The target, a UspA domain-containing protein from Burkholderiales: MYKVLIAIDGSEHANRAIEAVARLPREPGDLEVVLVNVSNPVYYGDIPAPALQQVDEARRLQQERVLEDAAQLLRANGLTLGARHGTSGPVAAEIVELARETGAHLIAMGTRGMGAVGSLFLGSVALNVVHQSPVPVLLVK

The starting design, a 66-residue minibinder: QSILAELLADDDDDDDFIIVVKRQGDKRKVYFFRNGVIYKGDYDNSKPKLIKKAENFKVLLSYINQ

The predicted pose of the binder on its target:
Amino acid sequence: MYKVLIAIDGSEHANRAIEAVARLPREPGDLEVVLVNVSNPVYYGDIPAPALQQVDEARRLQQERVLEDAAQLLRANGLTLGARHGTSGPVAAEIVELARETGAHLIAMGTRGMGAVGSLFLGSVALNVVHQSPVPVLLVK
Amino acid sequence: QSILAELLADDDDDDDFIIVVKRQGDKRKVYFFRNGVIYKGDYDNSKPKLIKKAENFKVLLSYINQ
């Protein structure tokens, strides 16, 4: 079983990464996907606990929506979903650690994410993953 | 500077633009598949070389899994 970890964030680049993996020339069922979304929340100053709980719950709900939308696209493209993970923390490091923990043979991701700005052609997450990954990294434009 | 930066700066909107970065020893190799053609270069070099034409992504998997 060839295992591909796909890092997604709800962007079109992430969707294209799923579609690119689906075009890998393999027999149905030879490839298993691990989906990951990593959030990196930024909090300002001293936030009262009830407000912080509401912000964190909204973040988790959005993460689950992003993961579910990606899982639906993955299934529509005939891919086998083995696991999906919603985590938080430093994004590139979390992606690389999860690839190691799950035994992924390949990390797939978009070249840019939702936060891409201006003339930045390669997102900081993708660049950091390329530099840190122990396995090949497939980037989709 | 890097081949990755050169590839991403290209404003060509062709479909099937896929880039693979793989560590090989102390170096990183960049393979890219574009419009049925596989190219190879060094991560720190801006001049990739054509390797071969390929009808599908399967040939690229051999480079991924080495």

The site centers on the target's last strand, V137 to V140, which pairs with the binder's first strand. Around it lie target F121, L122 and K141, facing the binder's first helix; target V130 and H131; and a patch of target Y2, R23, L24 and P25. All structures and outcomes here are computed rather than measured.

Problem: Could you tell me whether V21→E with Y43→G tends to improve or spoil predicted binding?

Solution: The pair tends to spoil it. Binder V21, on the first strand, and loop residue Y43 both rest against target V130, and Y43 hydrogen-bonds to target H131. The new design cannot be placed reliably, plausibly because a charge and a glycine cover this nonpolar spot poorly.

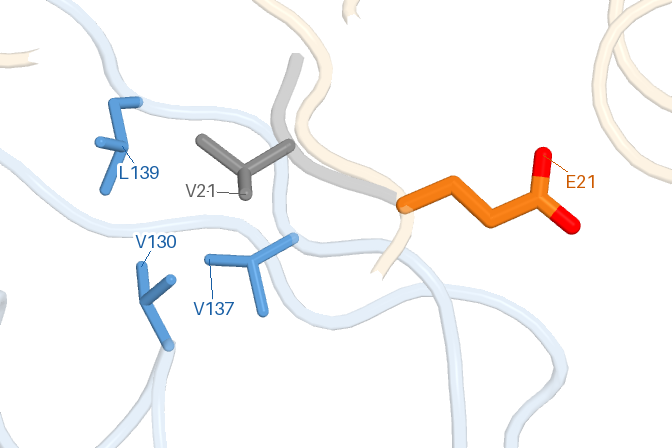
V21→E near target V130, V137 and L139, with the old side chain gray, the new orange and target residues blue. Each close-up shows one of several predicted models, with close polar atoms joined by dashes; a bond that most other predictions lack is treated as absent in the text.

Problem: Classify the design with L8→Y, R28→T and L61→W as enhancing, reducing or neutral for predicted affinity.

Solution: Neutral. In the binder's first helix, position 8 keeps target F121 and K141 but loses T111 and L122. Second-strand T28 lacks arginine's hydrogen bonds to target V130 and H131, while second-helix W61 adds target Y2. Gains may offset losses.

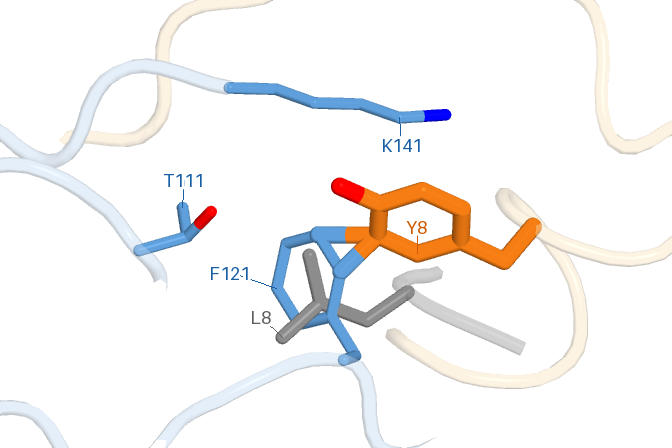
L8→Y near target T111, F121 and K141, with the old binder overlaid on the new pose.

Problem: With D16→L, V20→P and R23→P in the binder, would the modelled complex be more or less stable?

Solution: About equally stable. Binder loop position 16 trades a salt bridge with target R23 for packing against target A20. With two prolines in the first strand, the pose shifts, and binder F17 replaces I19 in pairing with target L139, perhaps compensating.

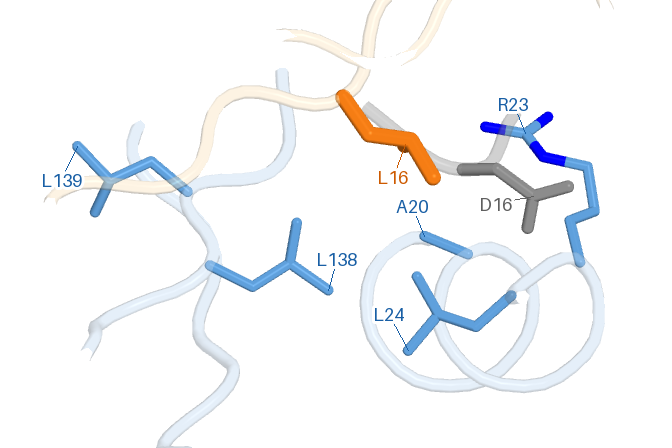
D16→L near target A20, R23 and L24, with the old binder overlaid on the new pose.

Problem: Could you assess whether D11→S with L61→F makes a better or worse predicted binder?

Solution: A better one, which becomes the running best. Binder loop residue S11 hydrogen-bonds to target K141, where aspartate had no lasting contact. Binder F61 extends beyond target L24 to Y2, P25 and R26, as a broad ring can. Either edit could be responsible.

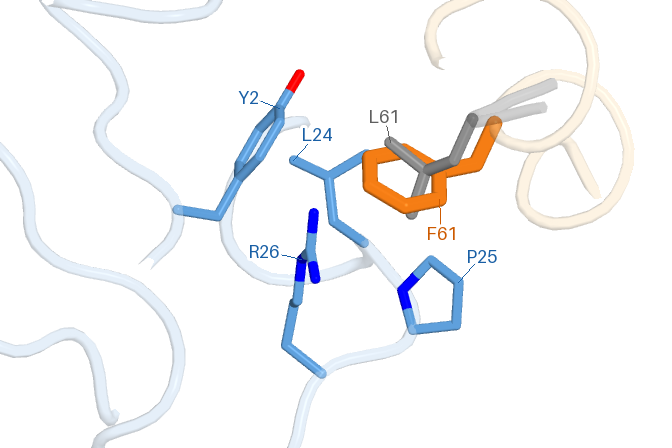
L61→F near target Y2, L24, P25 and R26.

Problem: Does D12→K tend to improve or spoil predicted binding?

Solution: It tends to improve it, and the edit is kept. This binder loop position only grazes target K141 before and after, so contacts offer no explanation. Lysine may ease repulsion within the aspartate-rich loop.

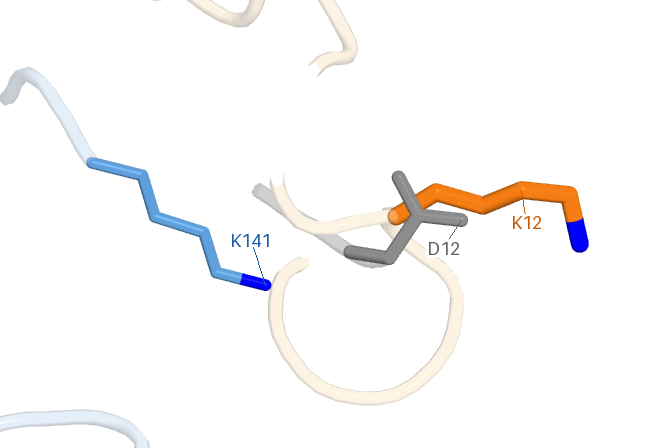
D12→K beside target K141.

Problem: Classify the expected effect of D16→Q with R28→N on affinity.

Solution: Affinity-reducing. Binder Q16 loses the salt bridge to target R23, and the shorter N28 no longer reaches target H131. The pose and strand pairing shift. Earlier designs tolerated each loss in other company, so losing both anchors may be the trouble.

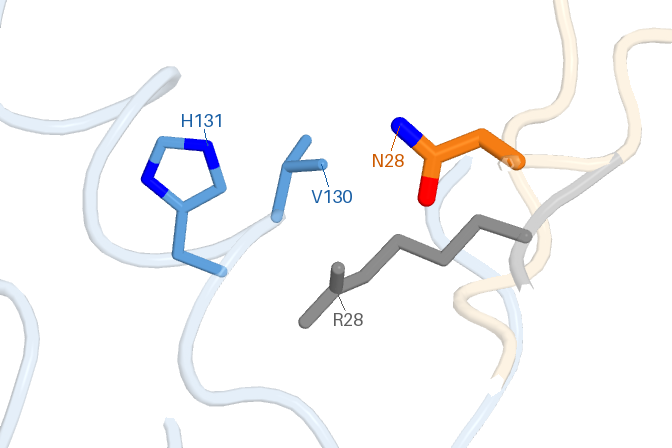
R28→N near target V130 and H131.

Problem: Would A5→I, V21→Y and F33→K make the modelled complex more or less stable?

Solution: Less stable. Binder Y21 preserves valine's contacts, while positions 5, in the first helix, and 33, in the second strand, hardly meet the target. Elsewhere, binder D16 and N65 lose their bonds to target R23 and Y2, suggesting an indirect cost.

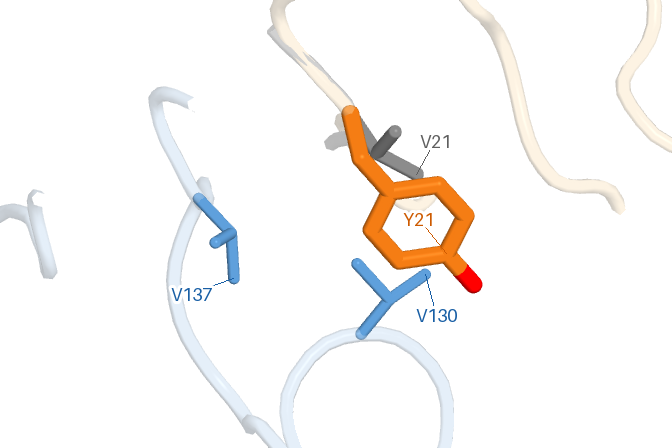
V21→Y near target V130 and V137.

Problem: Do binder edits R23→D and E55→K give a better or worse predicted binder?

Solution: A worse one. First-strand position 23 only brushes target S133 either way, and loop position 55 has no steady partner. Binder L8 loses its hold on target K141, but the edited residues' own contacts do not explain the decline.

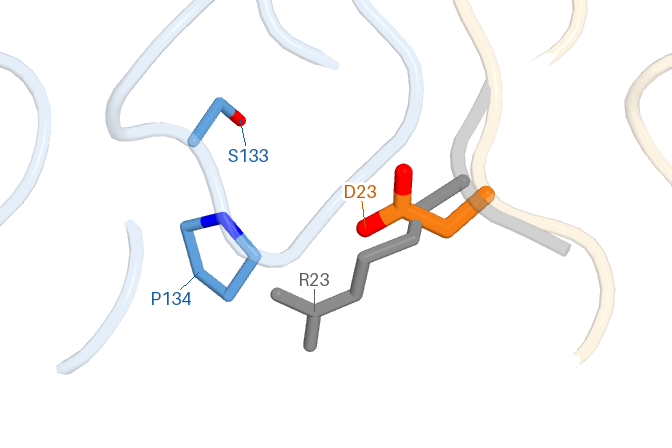
Binder R23→D near target S133 and P134.

Problem: Please say whether D16→E, K22→W and N65→E tend to improve or spoil computed binding.

Solution: They tend to spoil it. Binder E16 keeps the salt bridge, and first-strand W22 still lies against target P136. Second-helix position 65 exchanges its hydrogen bond and packing with target Y2 for a salt bridge to target R26, possibly a poor trade.

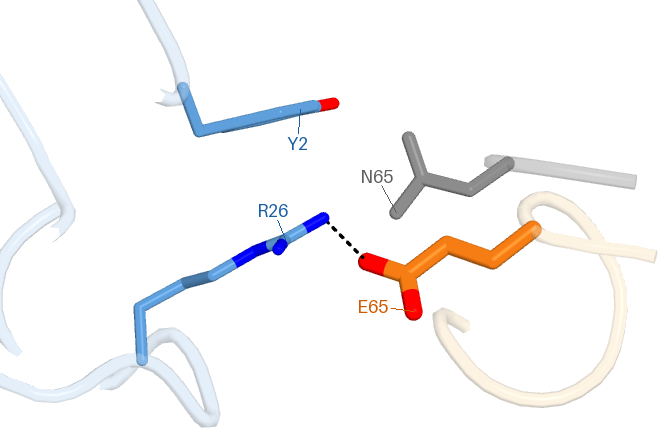
N65→E near target Y2 and R26.

Problem: Is the design with I19→E, F33→M and Y43→V predicted to be affinity-enhancing, affinity-reducing or neutral?

Solution: Strongly affinity-reducing, with no dependable pose. Binder I19 had paired backbones with target L139, and Y43 had covered target V130 and H131. Putting a charge beside a nonpolar strand and removing the tyrosine ring are both plausible causes.

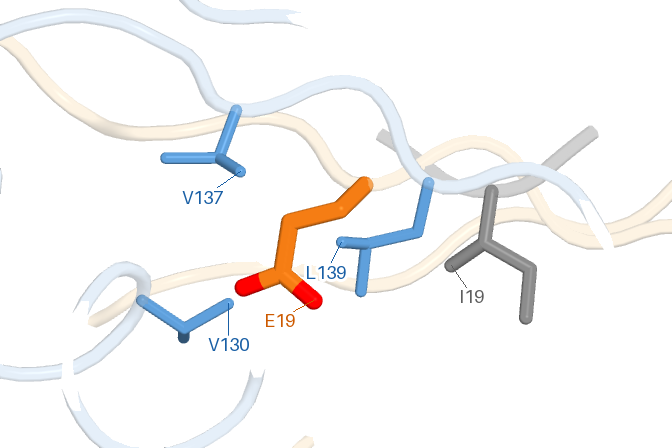
I19→E overlaid on the earlier pose, near target V130, V137 and L139.

Problem: If F17→L, K52→R and F57→L went into the binder, would the modelled complex be more or less stable?

Solution: Far more stable, and this becomes the running best. Binder position 17 still skims the target's last strand, and fourth-strand position 52 makes no steady contact. Loop residue L57 keeps target R23 but releases L24, while binder I18 gains target A20. These small changes do not explain so large a gain.

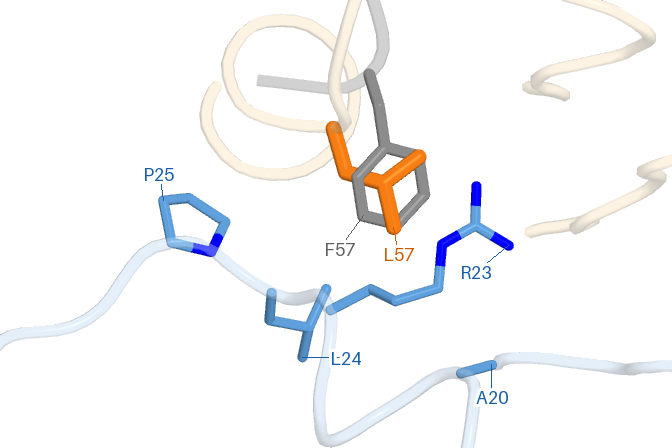
F57→L near target A20, R23, L24 and P25.

Problem: Could you judge whether I18→Y, N56→D and K58→R make a better or worse predicted binder?

Solution: A worse one. First-strand position 18 swaps target L138 for V140, second-helix position 58 leaves target P25, and the binder's first helix sheds contacts. A new salt bridge from loop residue D56 to target R23 apparently cannot repay the lost packing.

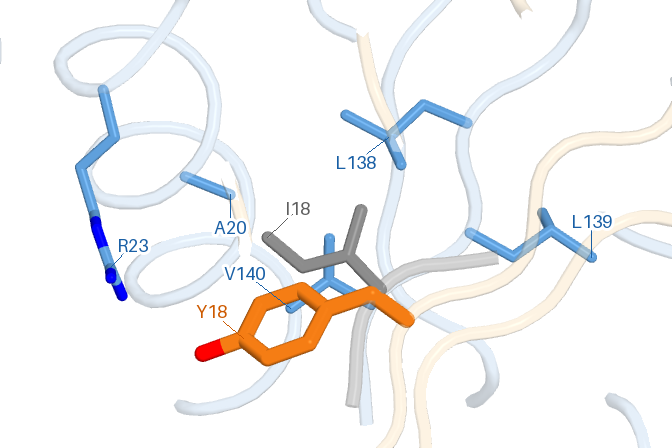
I18→Y near target A20, L138 and V140.

Problem: Are V21→F, R28→Y and F61→Y expected to improve or spoil binding?

Solution: To spoil it greatly. Binder F21 loses packing with target V130 and backbone pairing with V137. Binder Y28 touches target V130 and H131 without arginine's hydrogen bonds, and Y61 retains only target Y2. Bulk at 21 is an incomplete explanation, since tyrosine there preserved the contacts.

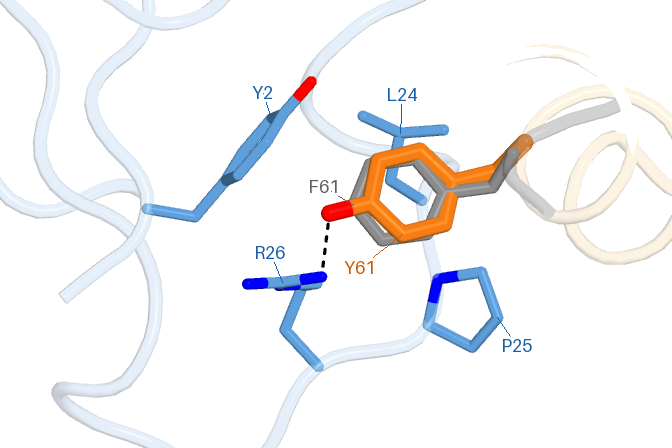
F61→Y near target Y2, L24, P25 and R26.

Problem: Classify the design with L4→I, L57→R and F61→S by its predicted effect on affinity.

Solution: Strongly affinity-reducing. First-helix I4 keeps target L122 and L139. However, binder R57 brings a positive charge beside target R23, and small S61 gives up target Y2 and L24. Repulsion and lost packing probably both contribute.

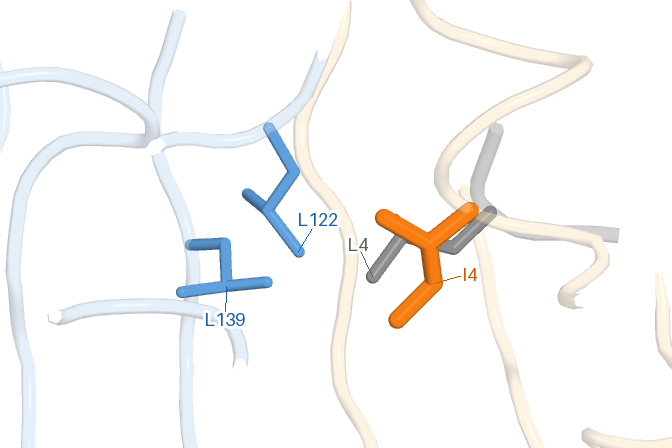
L4→I near target L122 and L139.

Problem: Would D16→E with Y43→N leave the computed complex more or less stable?

Solution: Far less stable. Binder E16 retains the salt bridge, but N43 loses target V130 and H131, and the first helix loses contacts too. The missing ring is a likely cause, although D16→E is never tested alone.

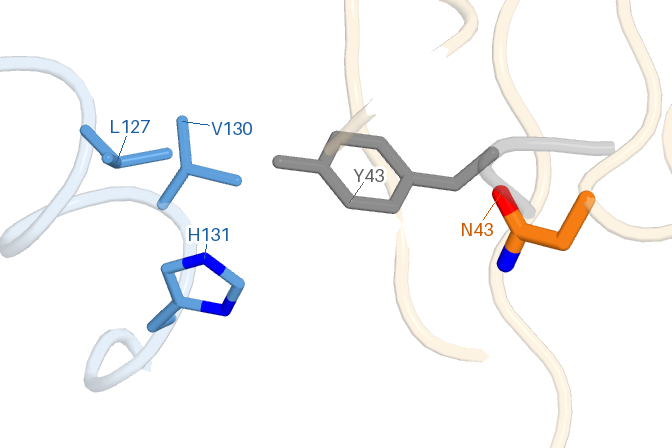
Y43→N near target L127, V130 and H131.

Problem: Does L57→V turn this into a better or worse predicted binder?

Solution: Neither; it stays comparable, and leucine is retained. Both side chains lie against target R23, suggesting that either modest nonpolar residue suits this binder loop.

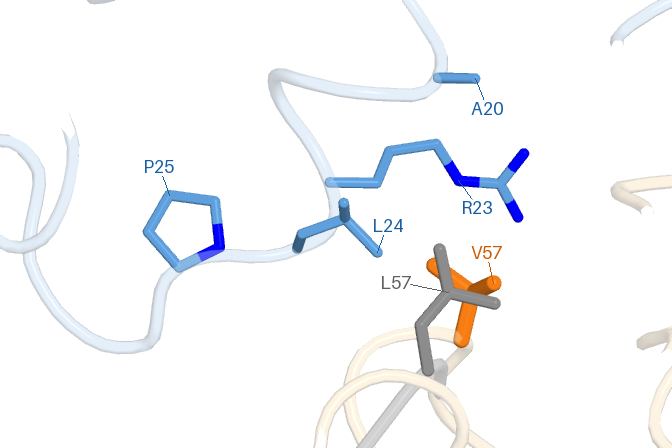
L57→V near target A20, R23, L24 and P25.

The best design overall, predicted to bind far better than the start, carries D11→S, D12→K, F17→L, K52→R, F57→L and L61→F: QSILAELLADSKDDDDLIIVVKRQGDKRKVYFFRNGVIYKGDYDNSKPKLIRKAENLKVLFSYINQ

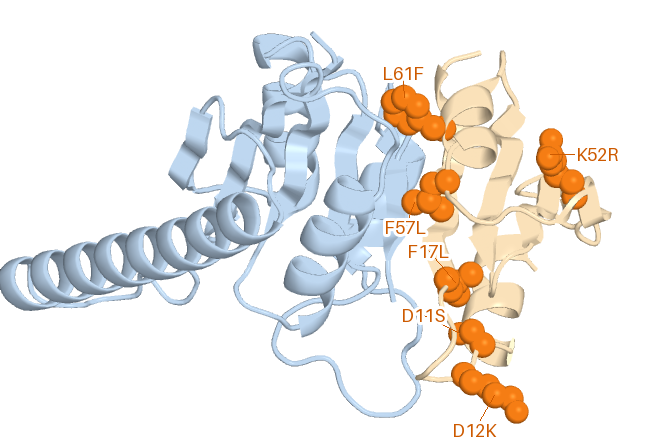
The final complex, with the target pale blue, the binder pale orange and side chains changed from the start as orange spheres.

The predictions favor a nonpolar binder strand, I18 to V21, that pairs with target V137 and L139 and covers target A20, V130 and L138. Binder L4 and L8 add nonpolar packing around target L122. They also favor binder Y43 over target V130 and H131, and binder F61 across target Y2, L24 and P25. Around this core, binder S11, D16, R28 and N65 supply polar bonds to target K141, R23, H131 and Y2, respectively. Lysine is preferred to aspartate at binder position 12, and leucine or valine serves at 57.

The predictions discourage acidic residues at binder positions 19 and 21, small replacements at 43 or 61, a positive charge at 57, and giving up D16 and R28 together. These cautions come from combined edits, so each remains an inference.